Q: The target is the MGS-like domain of the Escherichia coli carbamoyl phosphate synthase large chain: STMKKHGRALLSVREGDKERVVDLAAKLLKQGFELDATHGTAIVLGEAGINPRLVNKVHEGRPHIQDRIKNGEYTYIINTTSGRRAIEDSRVIRRSALQYKVHYDTTLNGGFATAMALNADATEKVISVQEMHAQIK

The starting antibody Fv, numbered sequentially along each chain, is: VH: EVQLVQSGAEVKKPGASVKVSCKASGYTFTKYWIHWVRQAPGQGLEWIGGILLKFDLIFYRRKFQGRVTMTADTSTSTVYMELSSLRSEDTAVYYCARVGSPPSRDLGYWGQGTLVTVSS VL: DVQVTQSPSSLSASVGDRVTITCRSSQSARDPNGKDYLSWYLHKPGKAPQLLIYEASTRASGVPDRFSGSGSGTDFTLTISSLQPEDFATYYCQQAYSNRLTFGQGTKVEIK

Predicted starting complex, target first:
């Protein structure tokens, strides 16, 4: 799967990763991503002032993560797990991400490496709005 | 006590720029979103954009993208909103506002407003 | 883009009347926790807007209990149970979605 430089990212992390996920979310926002998060992750982000779109886990009702992956809504997913229920949910997400060729990280260190790689690409020249409109024609 | 104090009224010609300031006090300046909202005569409230300094996050309403710039000076606890290529339709009262305590997304604290008049 | 529509655009009422204003959004304000990020404001000419209700139904500090908010998802209501002379103003709902805000067009409450 080819990683896109921006789009929409899904964040769903285990309890032990929730403190650090705020910094990752901010880095992704600066790269131009829009953010989705599952309930527990969204609470922590919201307490820091970062307001993702909330997304249901598969068992929480539709539309849920799998629906949104199938609809092509995500270009990046980070999902870290602990515990029995979280591992099962993670397998569903990972299978869907593989099927729809979405870049997928399983650790926060991987996520920061991905964000760092995106930041290195972001030092490429930024074209003006006028130049972008000319190119779109 | 949270206070937002804005710069005074301005009169501008079409095509000029205006930079409105919003000096914040009574809280940790970088921790909270500050948003800019305007109201043109006879019109409703219109969101322009917001800034969260802790993470260097800035979002603009799409219609203002390319004409608005938000900046801040942490040494004076002041946020600025600059609107360029002014048109008569930009005549409005401009407000800065701070969100309530996170995860709140309401605008709980407002500046007094700054009238910007664009006349030909 | 989120669209937020208030109804009615204006109304006339007398002191003591019960006033109801509705707000409809093209995008659900509800999160999986059941919170709805929808706020209500009062605005008078020459003054800054004043927050009345946040999270659909929570009254802001210092706001009289005659103001109440209800609704969920895409449909919300502000109710003023007994209109007072100071309540003649324009009322706005506002939805937060992601990191962006959208205001309704406003409802002007005028003296009859």

A: All structures and binding outcomes here are computer predictions, not measurements.

Q: VH L52, in CDR-H2, only grazes target A48 and G49. What does L52S do?

A: Predicted binding is about the same, so the starting design remains the template. Serine makes no steady contact, but the pose shifts and VH K54 hydrogen-bonds to the target A48 backbone, which may compensate.

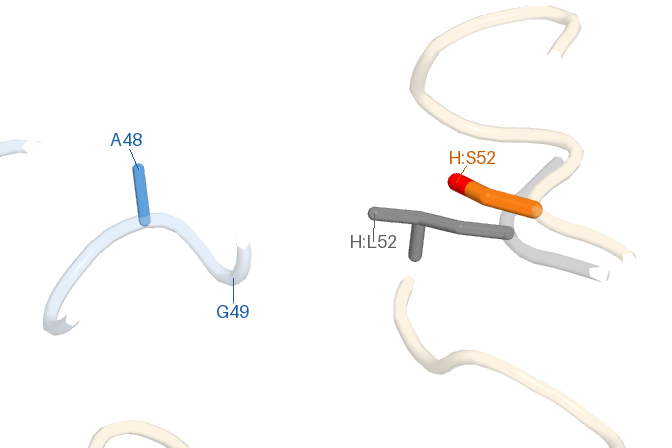
VH L52S beside target A48 and G49, with the old side chain gray, the new one orange and the target blue. In every panel, a dashed line is a polar contact in that particular model; some don't hold up in repeat predictions, and the text doesn't count them.

Q: VL N33, in CDR-L1, brushes target H39 and I43. What about N33L?

A: Computed binding holds level, and the template stays. Leucine packs against both residues, a gain perhaps offset by lost packing between CDR-L3 and target N51 and R53.

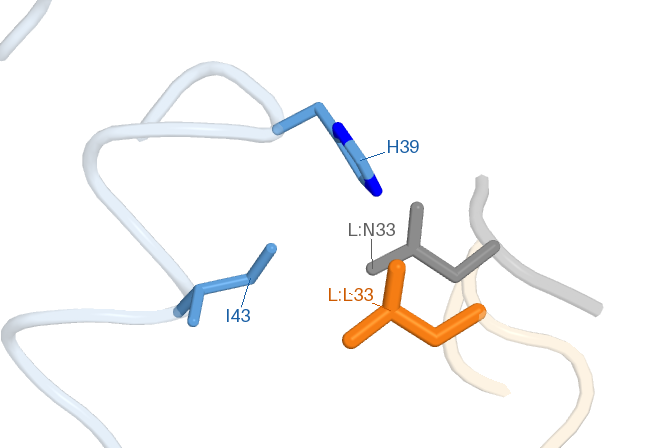
VL N33L with target H39 and I43.

Q: VH R105, in CDR-H3, hydrogen-bonds to and lies against target N51, while VL R30 has no steady contact. How does VH R105N with VL R30L fare?

A: This mutant is a better predicted binder and becomes the template. VH N105 only grazes target N51, and VL L30 makes no lasting contact. Elsewhere, VL N33 meets target I43, while VL N99 bonds to the target G49 backbone and packs against I50. Removing two long, charged side chains may let the loops settle, but neither replacement can be credited alone.

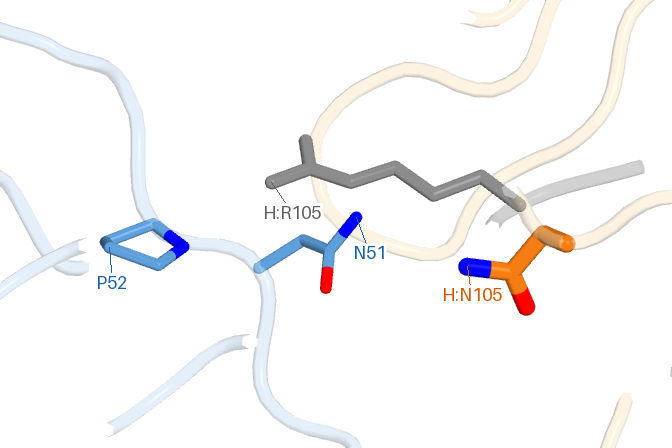
VH R105N with target N51 and P52.

Q: VH P103 now rests on target G46 and bonds through its backbone to N51. VL P32 contacts target H39, A42, I43 and L54. What about VH P103N with VL P32T?

A: Predicted binding hardly moves, and neither is kept. Asparagine packs against target E47, while threonine keeps most of the proline's contacts and bonds through its backbone to target H39. The site seems to tolerate losing these rings.

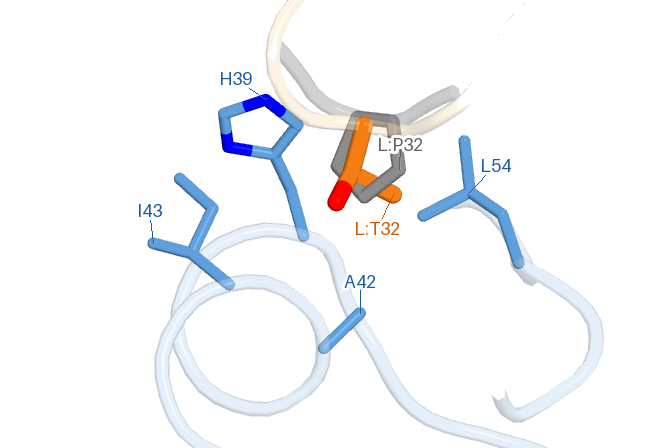
VL P32T with target H39, A42, I43 and L54.

Q: Suppose VH P103Y comes with VL S98N, at a CDR-L3 serine that skims target N51, P52 and R53?

A: Computed binding is essentially unchanged, and the template stands. Tyrosine lies against target E47, and asparagine bonds to the target N51 and P52 backbone and packs against R53. Lost packing on target I43, G49 and L54 may cancel these gains.

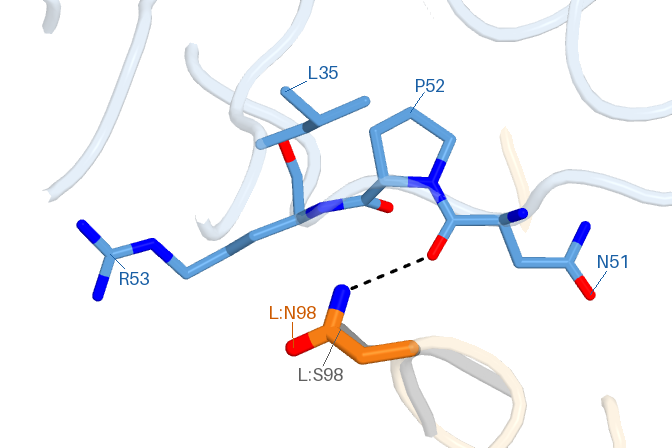
VL S98N with target N51, P52 and R53.

Q: VL N99 bonds to the target G49 and N51 backbone and packs against I50 and N51. What if VL N99Q joins VL N33L and S98G?

A: The combination is predicted to impair binding and is dropped. Glutamine keeps the target N51 bond and reaches L29, but loses the G49 bond. Leucine still meets target I43, and glycine just brushes N51. The longer amide may fit less well, though the other replacements could contribute.

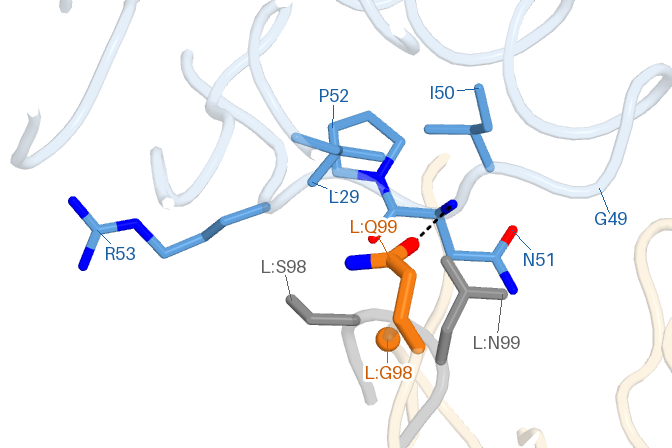
VL N99Q and S98G with target L29 and G49 through R53.

Q: VH F55, in CDR-H2, sits on target V22 and A26, and VL Y37 lightly touches target N51. What follows from VH F55D with VL Y37L?

A: Computed binding goes down, so the template stays. Leucine remains marginal at target N51. Aspartate keeps target A26 but loses V22 and lies near D23. Trading a nonpolar ring for a repelling charge is the likely cost, although this mutant does not isolate it.

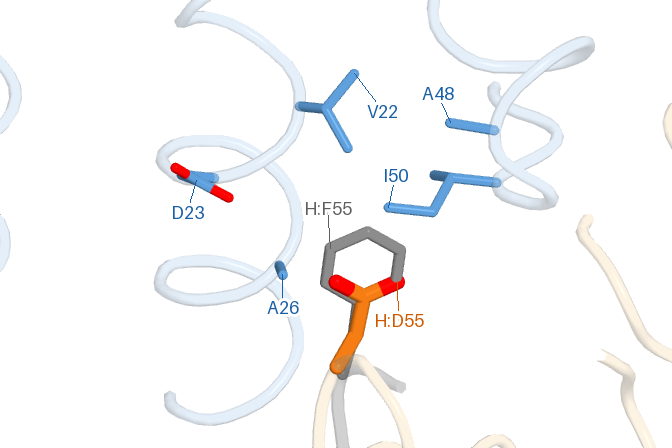
VH F55D with target V22, D23 and A26.

Q: Returning to VL P32 by target H39 and VL N99 along target G49 to N51, what do P32R and N99H do together?

A: Predicted binding is much the same, and neither is carried forward. Arginine makes hydrogen bonds with target H39, A42 and N51. Histidine meets target L29 and keeps the N51 backbone bond, but loses the one to G49. Gains and losses plausibly balance.

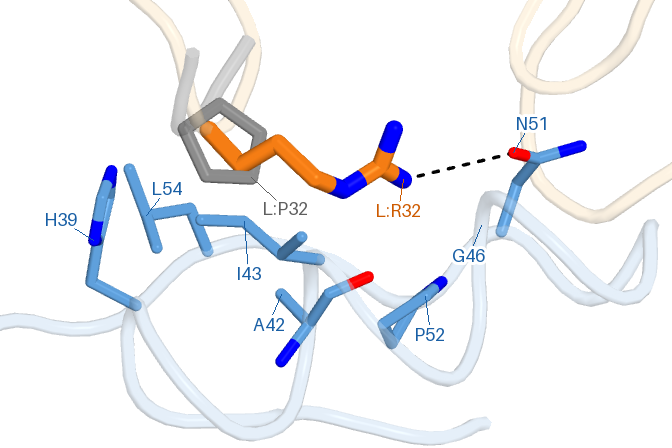
VL P32R with target H39, A42, I43 and N51.

Q: What about VH F55Y, at the ring on target V22 and A26, with VL P32A and VL A29L, where the alanine has no steady contact?

A: Together they are predicted to improve binding slightly, and this becomes the template. Tyrosine keeps the ring's contacts and adds target A48. VL A32 still meets target H39 and I43, VL L29 makes no lasting contact, and VL Y97 gains a bond to the target L54 backbone. Broader ring packing may help, but the credit cannot be divided.

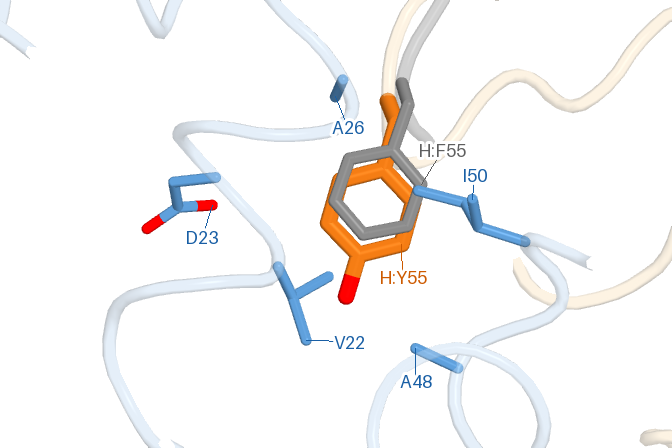
VH F55Y with target V22, A26 and A48.

Q: VH P102, in CDR-H3, only skims target G46, E47 and G49. What does P102S do?

A: It gives a poorer predicted binder and is not kept. Serine packs against target E47, but the bonds that VH N105 now makes to target N51 and VL Y97 to target L54 disappear. Proline probably matters by holding the loop's shape.

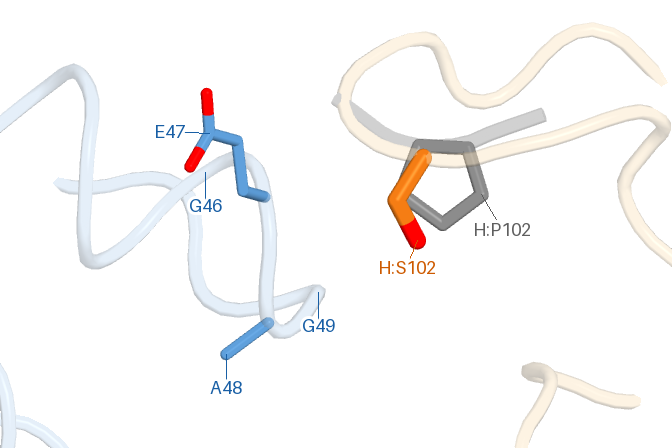
VH P102S with target G46 through G49.

Q: VH L52 rests on target G49, VH Y55 covers target V22, A26 and A48, and VL Y97 bonds to target L54. How about VH L52V and Y55G with VL Y97R?

A: Computed binding goes down sharply, and the template stays. Valine only grazes target A48 and G49, glycine gives up the ring's packing, and arginine bonds to the target P52 backbone instead. Bonds from VH W33 to target G49 and from CDR-H3 to target N51 also vanish. Losing the ring at VH 55 is a plausible contributor.

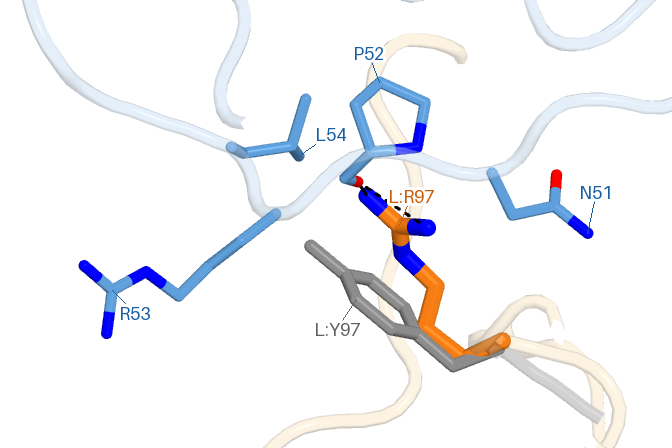
VL Y97R with target N51 through L54.

Q: With VH N105 bonded to target N51 and VL N33 brushing target I43, what happens on combining VH P102S, VH N105G and VL N33Y?

A: This mutant is a poorer predicted binder and is set aside. Tyrosine packs against and bonds to target I43 and E47, but serine and glycine make no steady contact, and VH P103 loses its bond to target N51. A looser CDR-H3 may outweigh the new contacts, consistent with VH P102S alone.

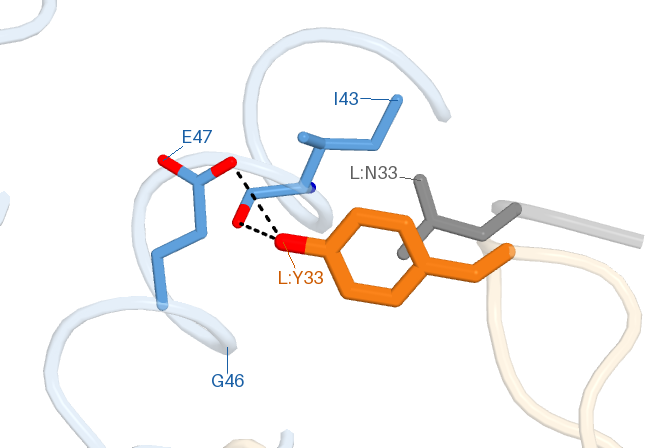
VL N33Y with target I43, G46 and E47.

Q: VH L52 still rests on target G49. What does L52Y do?

A: Computed binding goes up slightly, making this the template. Tyrosine packs against target A48 and G49 and bonds to the A48 backbone, while VH Y55 moves from target A48 to I50. Since serine made little difference earlier, leucine probably offered little, whereas tyrosine supplies both a broad face and a hydrogen bond.

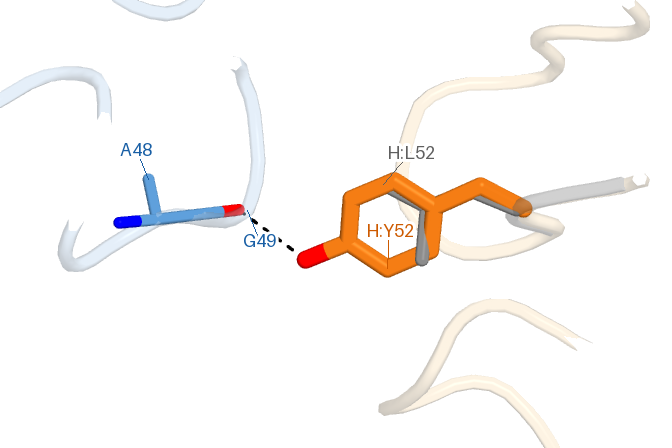
VH L52Y with target A48 and G49.

Q: VH Y55 now covers target V22, A26 and I50, VH D56 leans on target K30, and VL N33 grazes target I43. What of VH Y55H and D56Q with VL N33V?

A: They are predicted to impair binding greatly and are discarded. No reliable bound arrangement emerges, so contacts cannot explain the result.

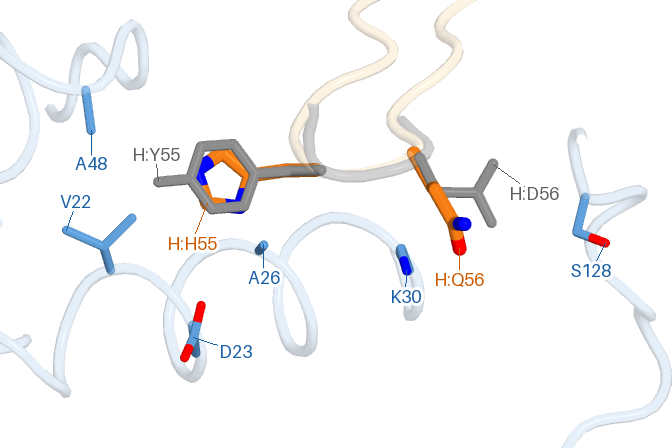
VH Y55H and D56Q near target V22, D23, A26 and K30, with the old binder laid onto the new pose.

Q: And VL N33L alone on this template, where the asparagine just reaches target I43?

A: Computed binding goes down, so asparagine stays. Leucine packs against target I43, but VH Y52 loses its packing on target A48, VH N105 its bond to target N51, and VL A32 its packing on target H39. This replacement was neutral in the starting design, so its effect seems to depend on the surrounding interface.

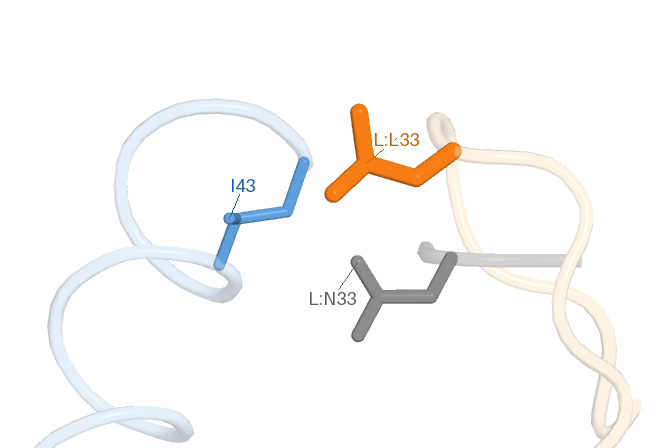
VL N33L with target I43.

Q: Which design is best overall?

A: The one carrying VH L52Y, F55Y and R105N with VL A29L, R30L and P32A. It is a far better predicted binder than the start, with a confidently modelled interface: VH: EVQLVQSGAEVKKPGASVKVSCKASGYTFTKYWIHWVRQAPGQGLEWIGGIYLKYDLIFYRRKFQGRVTMTADTSTSTVYMELSSLRSEDTAVYYCARVGSPPSNDLGYWGQGTLVTVSS VL: DVQVTQSPSSLSASVGDRVTITCRSSQSLLDANGKDYLSWYLHKPGKAPQLLIYEASTRASGVPDRFSGSGSGTDFTLTISSLQPEDFATYYCQQAYSNRLTFGQGTKVEIK

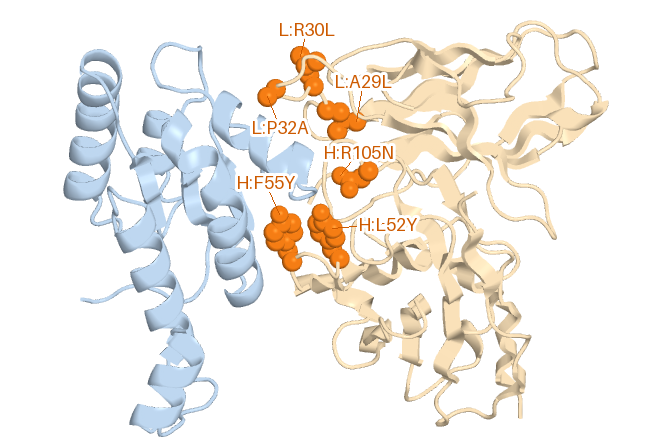
The final complex, with the target pale blue, the binder pale orange and side chains that differ from the start as orange spheres.

Q: What does this target want from a binder?

A: The predictions favor aromatic and nonpolar CDR-H2 side chains, with VH Y55, L57 and F59 covering target V22, A26, L29 and I50. They also favor hydrogen bonds along target A48 to L54, supplied by the aromatic VH W33, VH Y52 and VL Y97 and the short amides VH N105 and VL N99. Proline suits VH 102, while VH 103 and VL 32 accept varied side chains.

They argue against serine at VH 102 and, from combined replacements only, against aspartate, glycine or histidine at VH 55. Nonpolar or bulky residues at VL 33 bring no predicted gain, as their added contacts come with losses elsewhere.